# Editing a minibinder against a Paraburkholderia Zn-ribbon domain-containing OB-fold protein

Target sequence: MENILPSRHVDPVGRDTRNQLVLRGAVCCVCRCQVFPFSNVCPSCMGEQMSVEEFPRTGTLYSFTVMHVGPSEWRKPFAVGYVDLTNGVRVFAHLEGSRPLKIGATVELTDDVVPVGADQGVRPLFAFRSVGS

Starting binder, 77 residues: SLDRFMEKLLEEFPDYGEEILEFIEELFKNLPEEQREDPFDLLMAIQALMMIFYAKGDEEQYKKAMQLYQRLMREQR

A model of the two together, with the target as the first chain:
């Protein structure tokens, strides 16, 4: 008789059926609160029945900045900001692409991870880019 | 309250305190003025820390940041 629940790590970054990047978060089975990245505890109702869900790839740029400081392994300068996904969840992310960044613009995940580090051993990470009109 | 949050953060992540403090302070400087007093500002800073540790492959610090995130979410209720 065992009540051991397996430990689960939910990678915040995955790929959909079209092999495009997707972010994985949690949705509370009781109150439907959504959080990113995955959490096994609901911040709204404190329930522990959290379902893994693939979140939308598009959102609105809430804020951004070009950073000249940050983790020593990351290439500088780099752009980061907060993106409000279309499901309402706010996400911290790298920002990339040749289009000017503008608060309020529509952004979407890049098709593939981007290199954030200068050297080997730094994981590639997801980024958002502005969508053309 | 930013200063107190940064002190708490440094206690939790002493090995990366100065680098993390500089990063978080620069992020906060770029938030809209009305958002700087939003209770979600601290939660968003912790989310940024989780993504930093994720990119570094530091599973242990990622879990610590997640635990802090969950605790702060409960306190904001």
């Amino acid at each position: 008789m065992e009540n051991i629940l397996p430990s689960r790590h939910v990678d915040p970054v995955g790929r959909d059926t079209r092999n495009q990047l997707v972010l994985r978060g949690a949705v509370c089975c009781v109150c439907r609160c959504q959080v990113f990245p995955f959490s096994n505890v609901c911040p709204s109702c404190m329930g522990e029945q959290m379902s893994v869900e693939e979140f939308p790839r598009t959102g609105t740029l809430y804020s951004f900045t070009v950073m000249h400081v940050g983790p020593s392994e990351w290439r500088k300068p780099f752009a980061v900001g907060y993106v409000d996904l279309t499901n309402g969840v706010r996400v911290f992310a790298h920002l990339e692409g040749s289009r000017p960044l503008k608060i309020g613009a529509t952004v979407e995940l890049t098709d593939d991870v981007v290199p954030v580090g200068a050297d080997q051993g730094v994981r590639p990470l997801f980024a958002f880019r502005s969508v053309g009109s | 309250s930013l200063d107190r949050f940064m002190e708490k953060l440094l206690e939790e992540f002493p090995d990366y305190g100065e680098e993390i403090l500089e990063f978080i302070e620069e992020l906060f400087k770029n938030l809209p003025e009305e958002q700087r007093e939003d209770p979600f500002d601290l939660l968003m800073a912790i989310q940024a820390l989780m993504m930093i540790f994720y990119a570094k492959g530091d599973e242990e610090q990622y879990k610590k940041a997640m635990q802090l995130y969950q605790r702060l979410m409960r306190e904001q209720r």

The site centers on target strands bearing M67, F78, Y82 and F92, flanked by loops that carry F36, P37, S39, E73 and W74. Binder helices 2 and 3 cover the largely hydrophobic center, while helix 4 follows the loop around target S39. All structures and outcomes here are computed, with no binding measurements behind them.

Each round is compared with the template, the best design so far. Residues belong to the binder unless marked as the target's.

## Round 1: L to M at position 31, A to S at 48, K to F at 56

Predicted affinity holds about level, and the template stays. M31 and S48 keep their predecessors' contacts with target Y82 and F92, respectively. F56 trades a salt bridge to target E73 for packing against target P71 and E73, which may offset the lost charge pair.

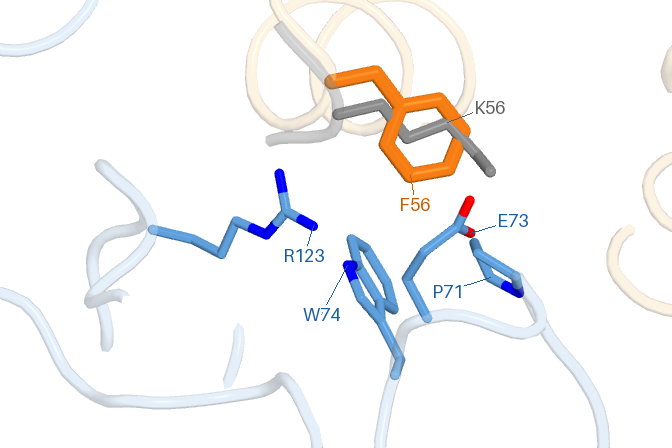
K to F at position 56, with the old side chain gray, the new one orange, and target P71, E73, W74 and R123 blue. Here and below, any dashes link polar atoms that lie close in one sampled model; a bond that most other predictions lack is treated as absent in the text.

## Round 2: E to R at position 22, L to E at 31, Q to A at 35

Computed binding is essentially unchanged, and the edits are dropped. Either residue at position 22 only grazes target V69. E31 leaves target Y82, and A35 loses the hydrogen bond to target Y62, suggesting that these loop contacts contribute little here.

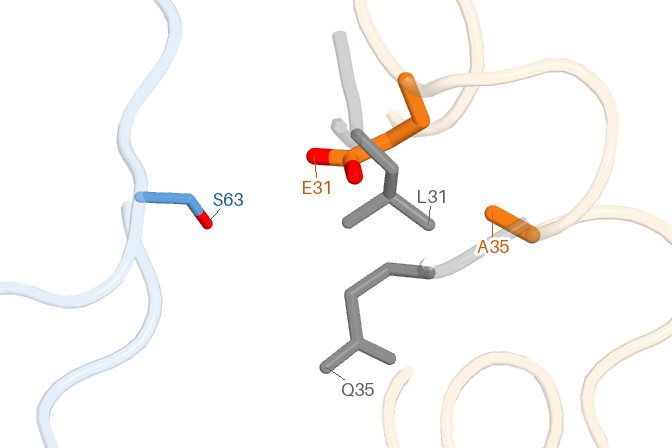
Q to A at position 35 and L to E at 31 near target S63, with the old binder overlaid on the new pose.

## Round 3: A to I at position 48, A to E at 55, K to P at 63

Predicted affinity rises, and this design becomes the template. In helix 3, E55 reaches farther than alanine, hydrogen-bonding to target H94 and the backbone of target L125, while I48 offers target F92 a larger hydrophobic side chain. P63, like the lysine, only brushes target H9. The helix 3 edits are plausible contributors, but the pose shifts and neither is tested alone.

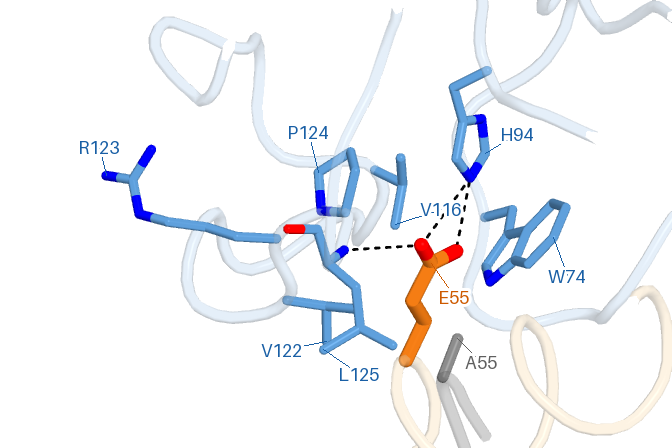
A to E at position 55 among target W74, H94, R123, P124 and L125.

## Round 4: P to D at position 32, E to Q at 33, I to V at 52

Computed binding goes down sharply, so the template stands. Loop positions 32 and 33 lose their contacts with target S63 and Y82, whereas V52 still rests against target P71 and W74. The binder shifts, bringing helix 1 onto target M67. Removing the rigid proline may loosen the loop.

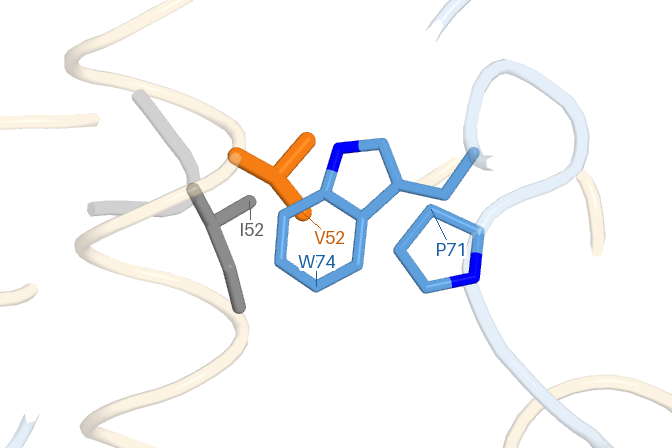
I to V at position 52 beside target P71 and W74.

## Round 5: E to D at position 19, F to I at 23, M to Y at 66

The calculation favors these edits, and all are carried forward. Where M66 touched target S39, Y66 lies against target L5, P6 and H9 and hydrogen-bonds to the backbone of target F38, a setting suited to a ring with a polar tip.

In the shifted pose, I23 keeps target M67 and F78 and adds target F92. The shorter D19 meets target G70 and P71, giving up a hydrogen bond but perhaps easing repulsion from target E73. Each edit's share is unresolved.

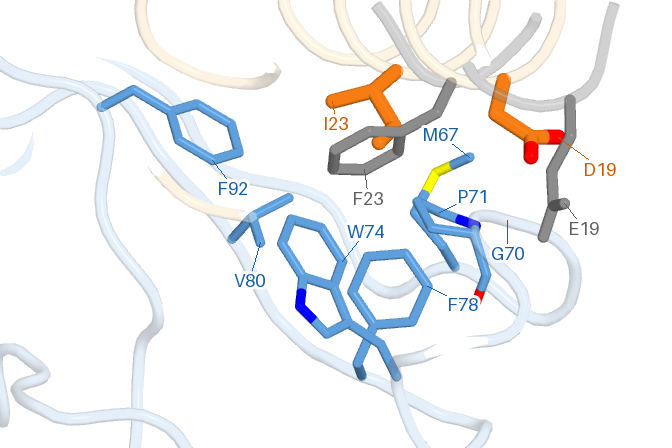
F to I at position 23 and E to D at 19 near target M67, G70, P71, F78 and F92, with the old binder overlaid.

## Round 6: L to Q at position 27, Y to I at 66, Y to L at 69

Predicted affinity falls steeply, and nothing is kept. L27 was nestled among target S63, F64, T65, Y82 and F92, but polar Q27 finds no lasting partner. Neither I66 nor L69 can reproduce the tyrosines' hydrogen bonds to the target backbone at F38 and P37. The pose shifts, and any of these losses could be responsible.

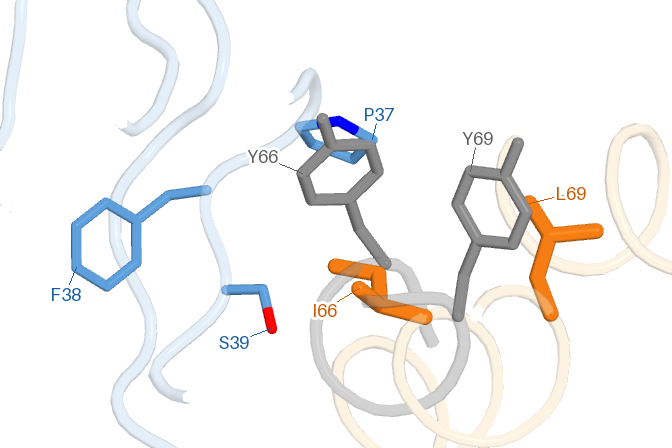
Y to I at position 66 and Y to L at 69 near target P37, F38 and S39, with the old binder overlaid.

## Round 7: I to Y at position 23, Q to I at 70, M to W at 73

This set is strongly disfavored by the calculation and is discarded. As the binder shifts, Y23 leaves the hydrophobic patch at target M67, F78 and F92. Phenylalanine fitted at this position earlier, so ring size alone is an unlikely cause. I70 forfeits hydrogen bonds to target S39 and N40, and both it and W73 contact target P43.

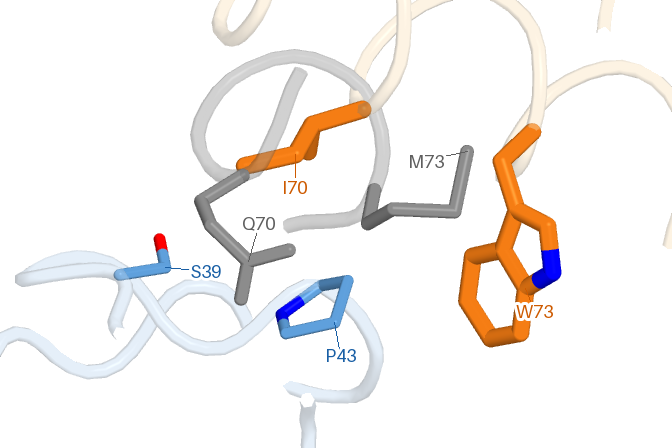
Q to I at position 70 and M to W at 73 near target S39 and P43, with the old binder overlaid.

## Round 8: L to F at position 43, E to K at 55

Computed binding stays about the same, leaving the template in place. Position 43 loses only a glancing contact. K55 replaces hydrogen bonds to target W74 and H94 with one to the backbone of target R123, and lies along target V114, P124 and L125. A long polar side chain of either charge apparently finds partners here.

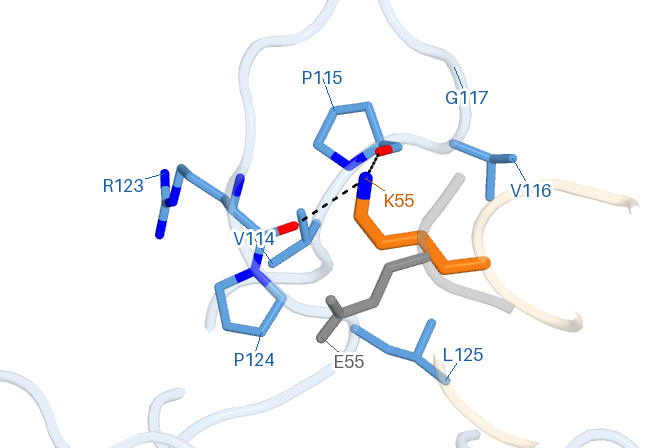
E to K at position 55 near target V114, R123, P124 and L125.

## Round 9: N to V at position 30, Q to V at 47, Q to L at 76

Predicted affinity decreases, and the template is retained. The Q47 amide hydrogen-bonds to the target backbone at F36 and F92; valine offers only nonpolar contact with target P37, F92 and F126. V30 likewise loses a bond to the backbone of target F64, and L76 leaves target M46. Packing seems a poor substitute for those bonds.

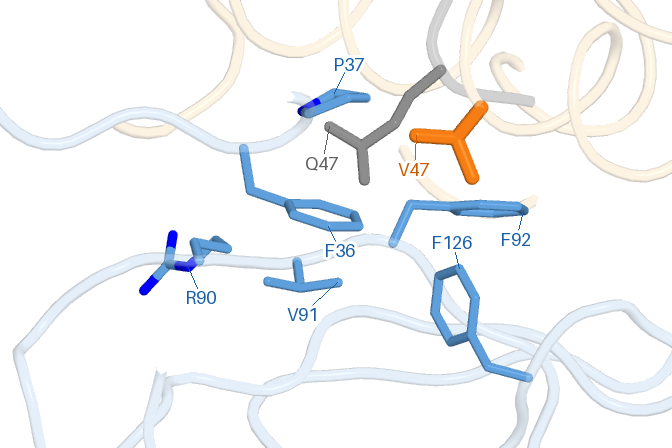
Q to V at position 47 among target F36, P37, F92 and F126.

## Round 10: P to A at position 63, Y to D at 69

Computed binding goes down markedly, and both edits are dropped. A63 keeps target L5 but loses target I4. Short, charged D69 reproduces neither tyrosine's packing against target P37 and S39 nor its hydrogen bond to the target backbone, probably the larger loss.

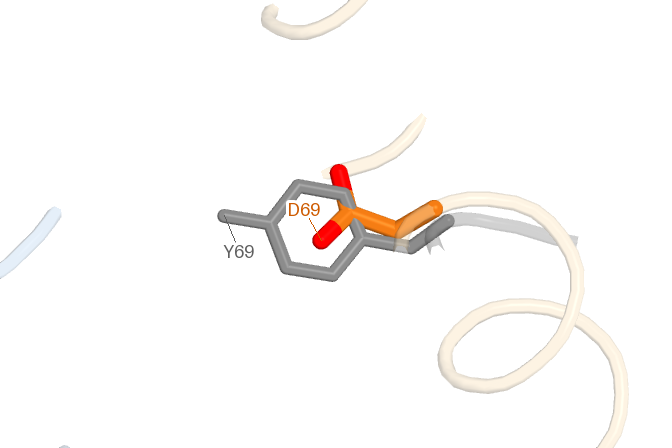
Y to D at position 69, with the old binder overlaid and no target residue near enough to draw.

## Round 11: I to P at position 24, Q to P at 47, Q to Y at 76

The calculation strongly disfavors this variant, so the template stays. The binder cannot be placed reliably, leaving its new contacts unknown. Proline lacks the backbone NH that helices rely on and may disrupt helices 2 and 3, besides removing the Q47 amide.

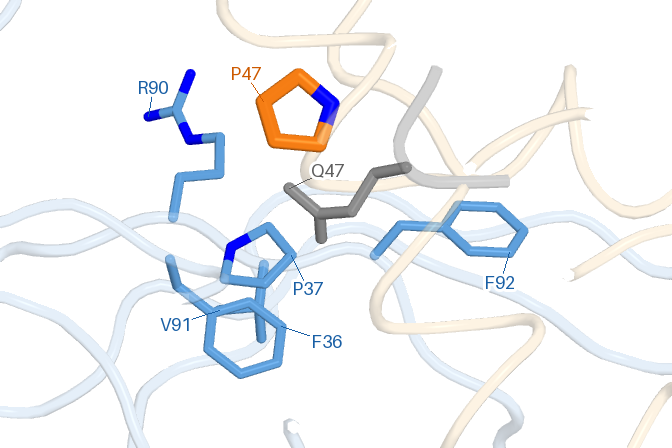
Q to P at position 47, superimposed on the template's pose near target F36, P37, R90 and F92.

## Round 12: Q to M at position 35, Y to A at 69

Predicted affinity falls far below that of the template, which stands. M35 gains contact with target Y62, but A69 cannot reach target P37 or S39. Contacts from Y16 to target E73 and I23 to target M67 also disappear. As in round 10, losing Y69 is the likelier cause.

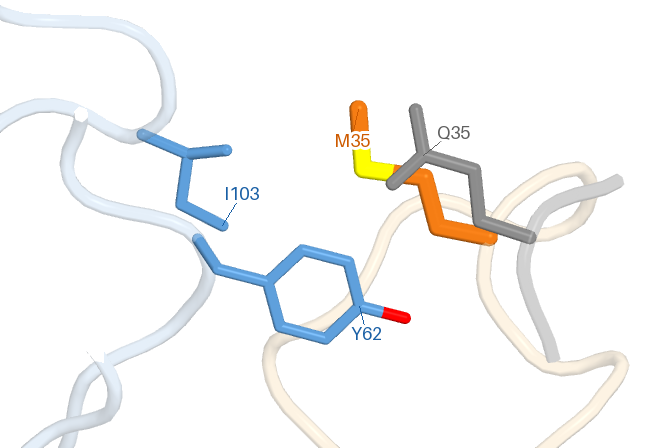
Q to M at position 35 beside target Y62 and I103.

## Round 13: D to Q at position 19, Q to Y at 47, E to I at 55

Computed binding goes down substantially, and the edits are discarded. Y47 keeps a hydrogen bond to the backbone of target F92 but loses the one to target F36. I55 touches target W74 without glutamate's hydrogen bonds, and Q19 retains only target P71. The lost polar contacts may together explain the decline.

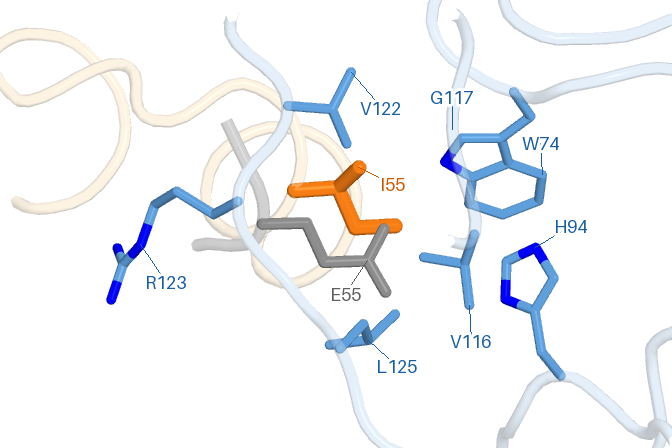
E to I at position 55 near target W74, H94 and L125.

## Round 14: E to R at position 11, I to L at 24

Predicted affinity increases, and both edits enter the template. Position 11 in helix 1 has no persistent target partner before or after, and position 24 only skims target Y82 in both forms. These contacts do not explain the gain.

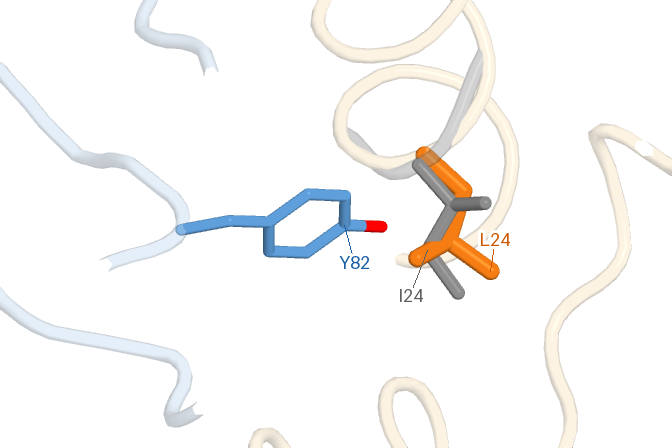
I to L at position 24 near target Y82.

## Round 15: D to E at position 15, Y to R at 69, R to Q at 77

The calculation heavily disfavors these edits, and none is kept. Position 15 remains without a stable target contact, Q77 loses target M46, and the pose shifts. R69 fails to hold target P37 and S39, suggesting that length and hydrogen-bond donors cannot replace tyrosine's shape.

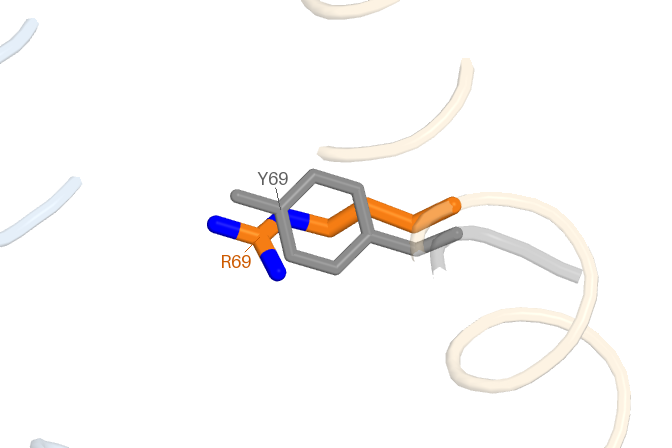
Y to R at position 69, with the old binder overlaid and no target residue within drawing range.

## Round 16: Y to N at position 16, Q to R at 47, Y to I at 66

Predicted affinity decreases greatly, and the template holds. Each edit removes hydrogen bonding: N16 to target E73, R47 to the target backbone at F36 and F92, and I66 to that at F38. The remaining packing, R47 against target P37 and I66 against target H9, appears insufficient.

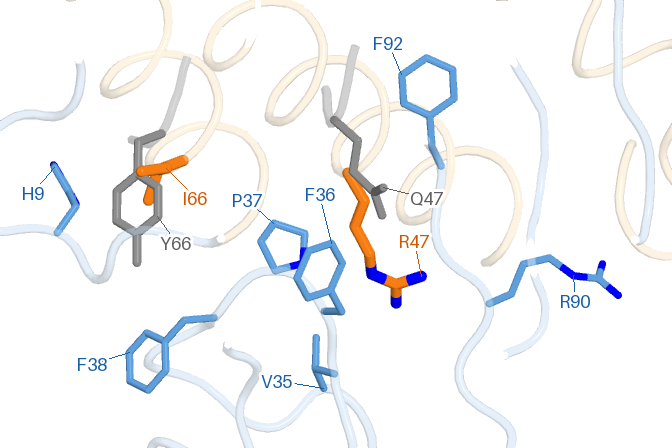
Y to I at position 66 and Q to R at 47 near target H9, F36, P37, F38 and F92.

## Round 17: I to L at position 23, L to I at 31, E to G at 59

Computed binding goes down sharply, so the edits are set aside. L23 exchanges target F92 for target G70, and I31 moves from target Y62 and S63 to target Y82. G59 scarcely reaches target M1. Altered branching or glycine's flexibility may matter, but the contacts do not clearly explain so large a loss.

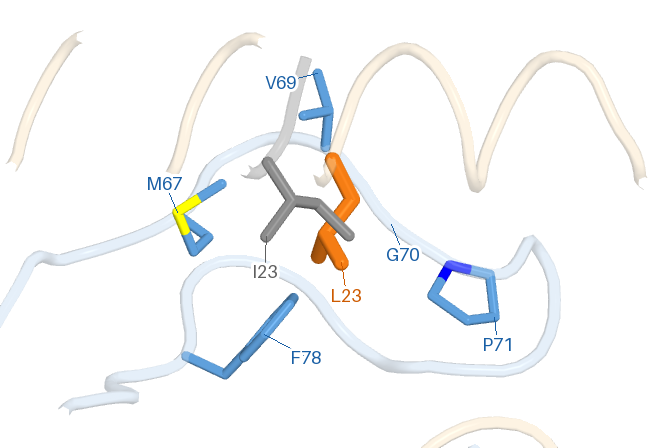
I to L at position 23 near target M67, G70 and F78, with the old binder overlaid.

## Round 18: E to F at position 26, Y to F at 54, P to E at 63

Predicted affinity falls by a wide margin, and the template remains. F26 moves from target T65 and M67 to target V69. F54, lacking the hydroxyl, keeps target L125 but loses target D11 and P12. E63 bonds to target H9 instead of packing against target I4 and L5. With the pose also shifting, no single cause stands out.

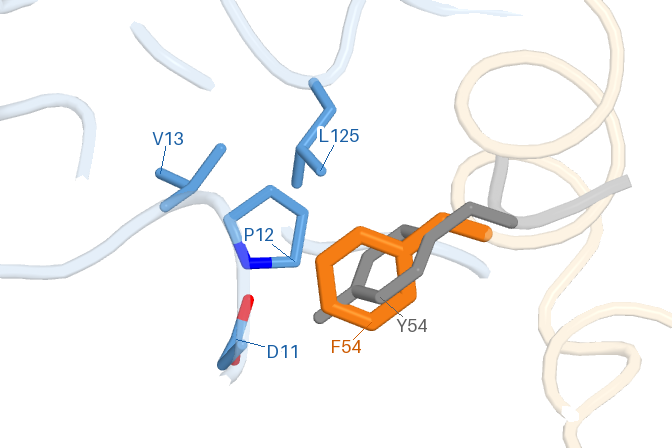
Y to F at position 54 near target D11, P12, V13 and L125.

## Round 19: D to P at position 3, I to G at 48

This pair is strongly disfavored by the calculation and is dropped. Position 3 has no lasting target contact either way. G48 only grazes target Y82 and F92. Since alanine, serine and isoleucine all pack against target F92, glycine may leave a gap or destabilize helix 3.

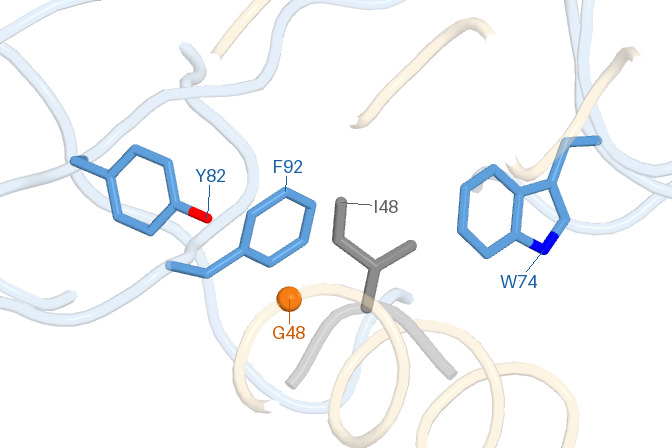
I to G at position 48 near target W74, Y82 and F92.

## The resulting design

The best design comes from round 14, with predicted affinity far above the start and a confidently modelled interface. It carries E to R at position 11, E to D at 19, F to I at 23, I to L at 24, A to I at 48, A to E at 55, K to P at 63 and M to Y at 66.

Final sequence: SLDRFMEKLLREFPDYGEDILEILEELFKNLPEEQREDPFDLLMAIQILMMIFYEKGDEEQYPKAYQLYQRLMREQR

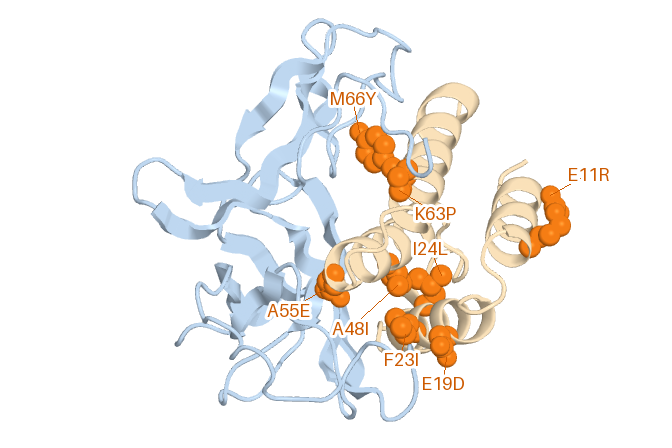
The final complex, with the target pale blue, the binder pale orange and side chains that differ from the start as orange spheres.

## What this target wants from a binder

Because edits come in groups, preferences at single positions are inferred. The predictions favor a hydrophobic center, with I23, L27, M44, I48 and M51 around target F92. They also favor hydrogen bonds to the target backbone at F36, P37 and F38, supplied by glutamine at position 47 and tyrosines at 69 and 66. Position 55 suits a long polar side chain, either glutamate or lysine.

The clearest edits to avoid are replacements of Q47 or Y69, since predicted affinity falls in every variant containing one. The calculation also disfavors sets that put isoleucine at 66, glutamine at 27, glycine at 48, tyrosine or leucine at 23, or proline within helices 2 and 3, as well as the set that removes loop residues P32 and E33.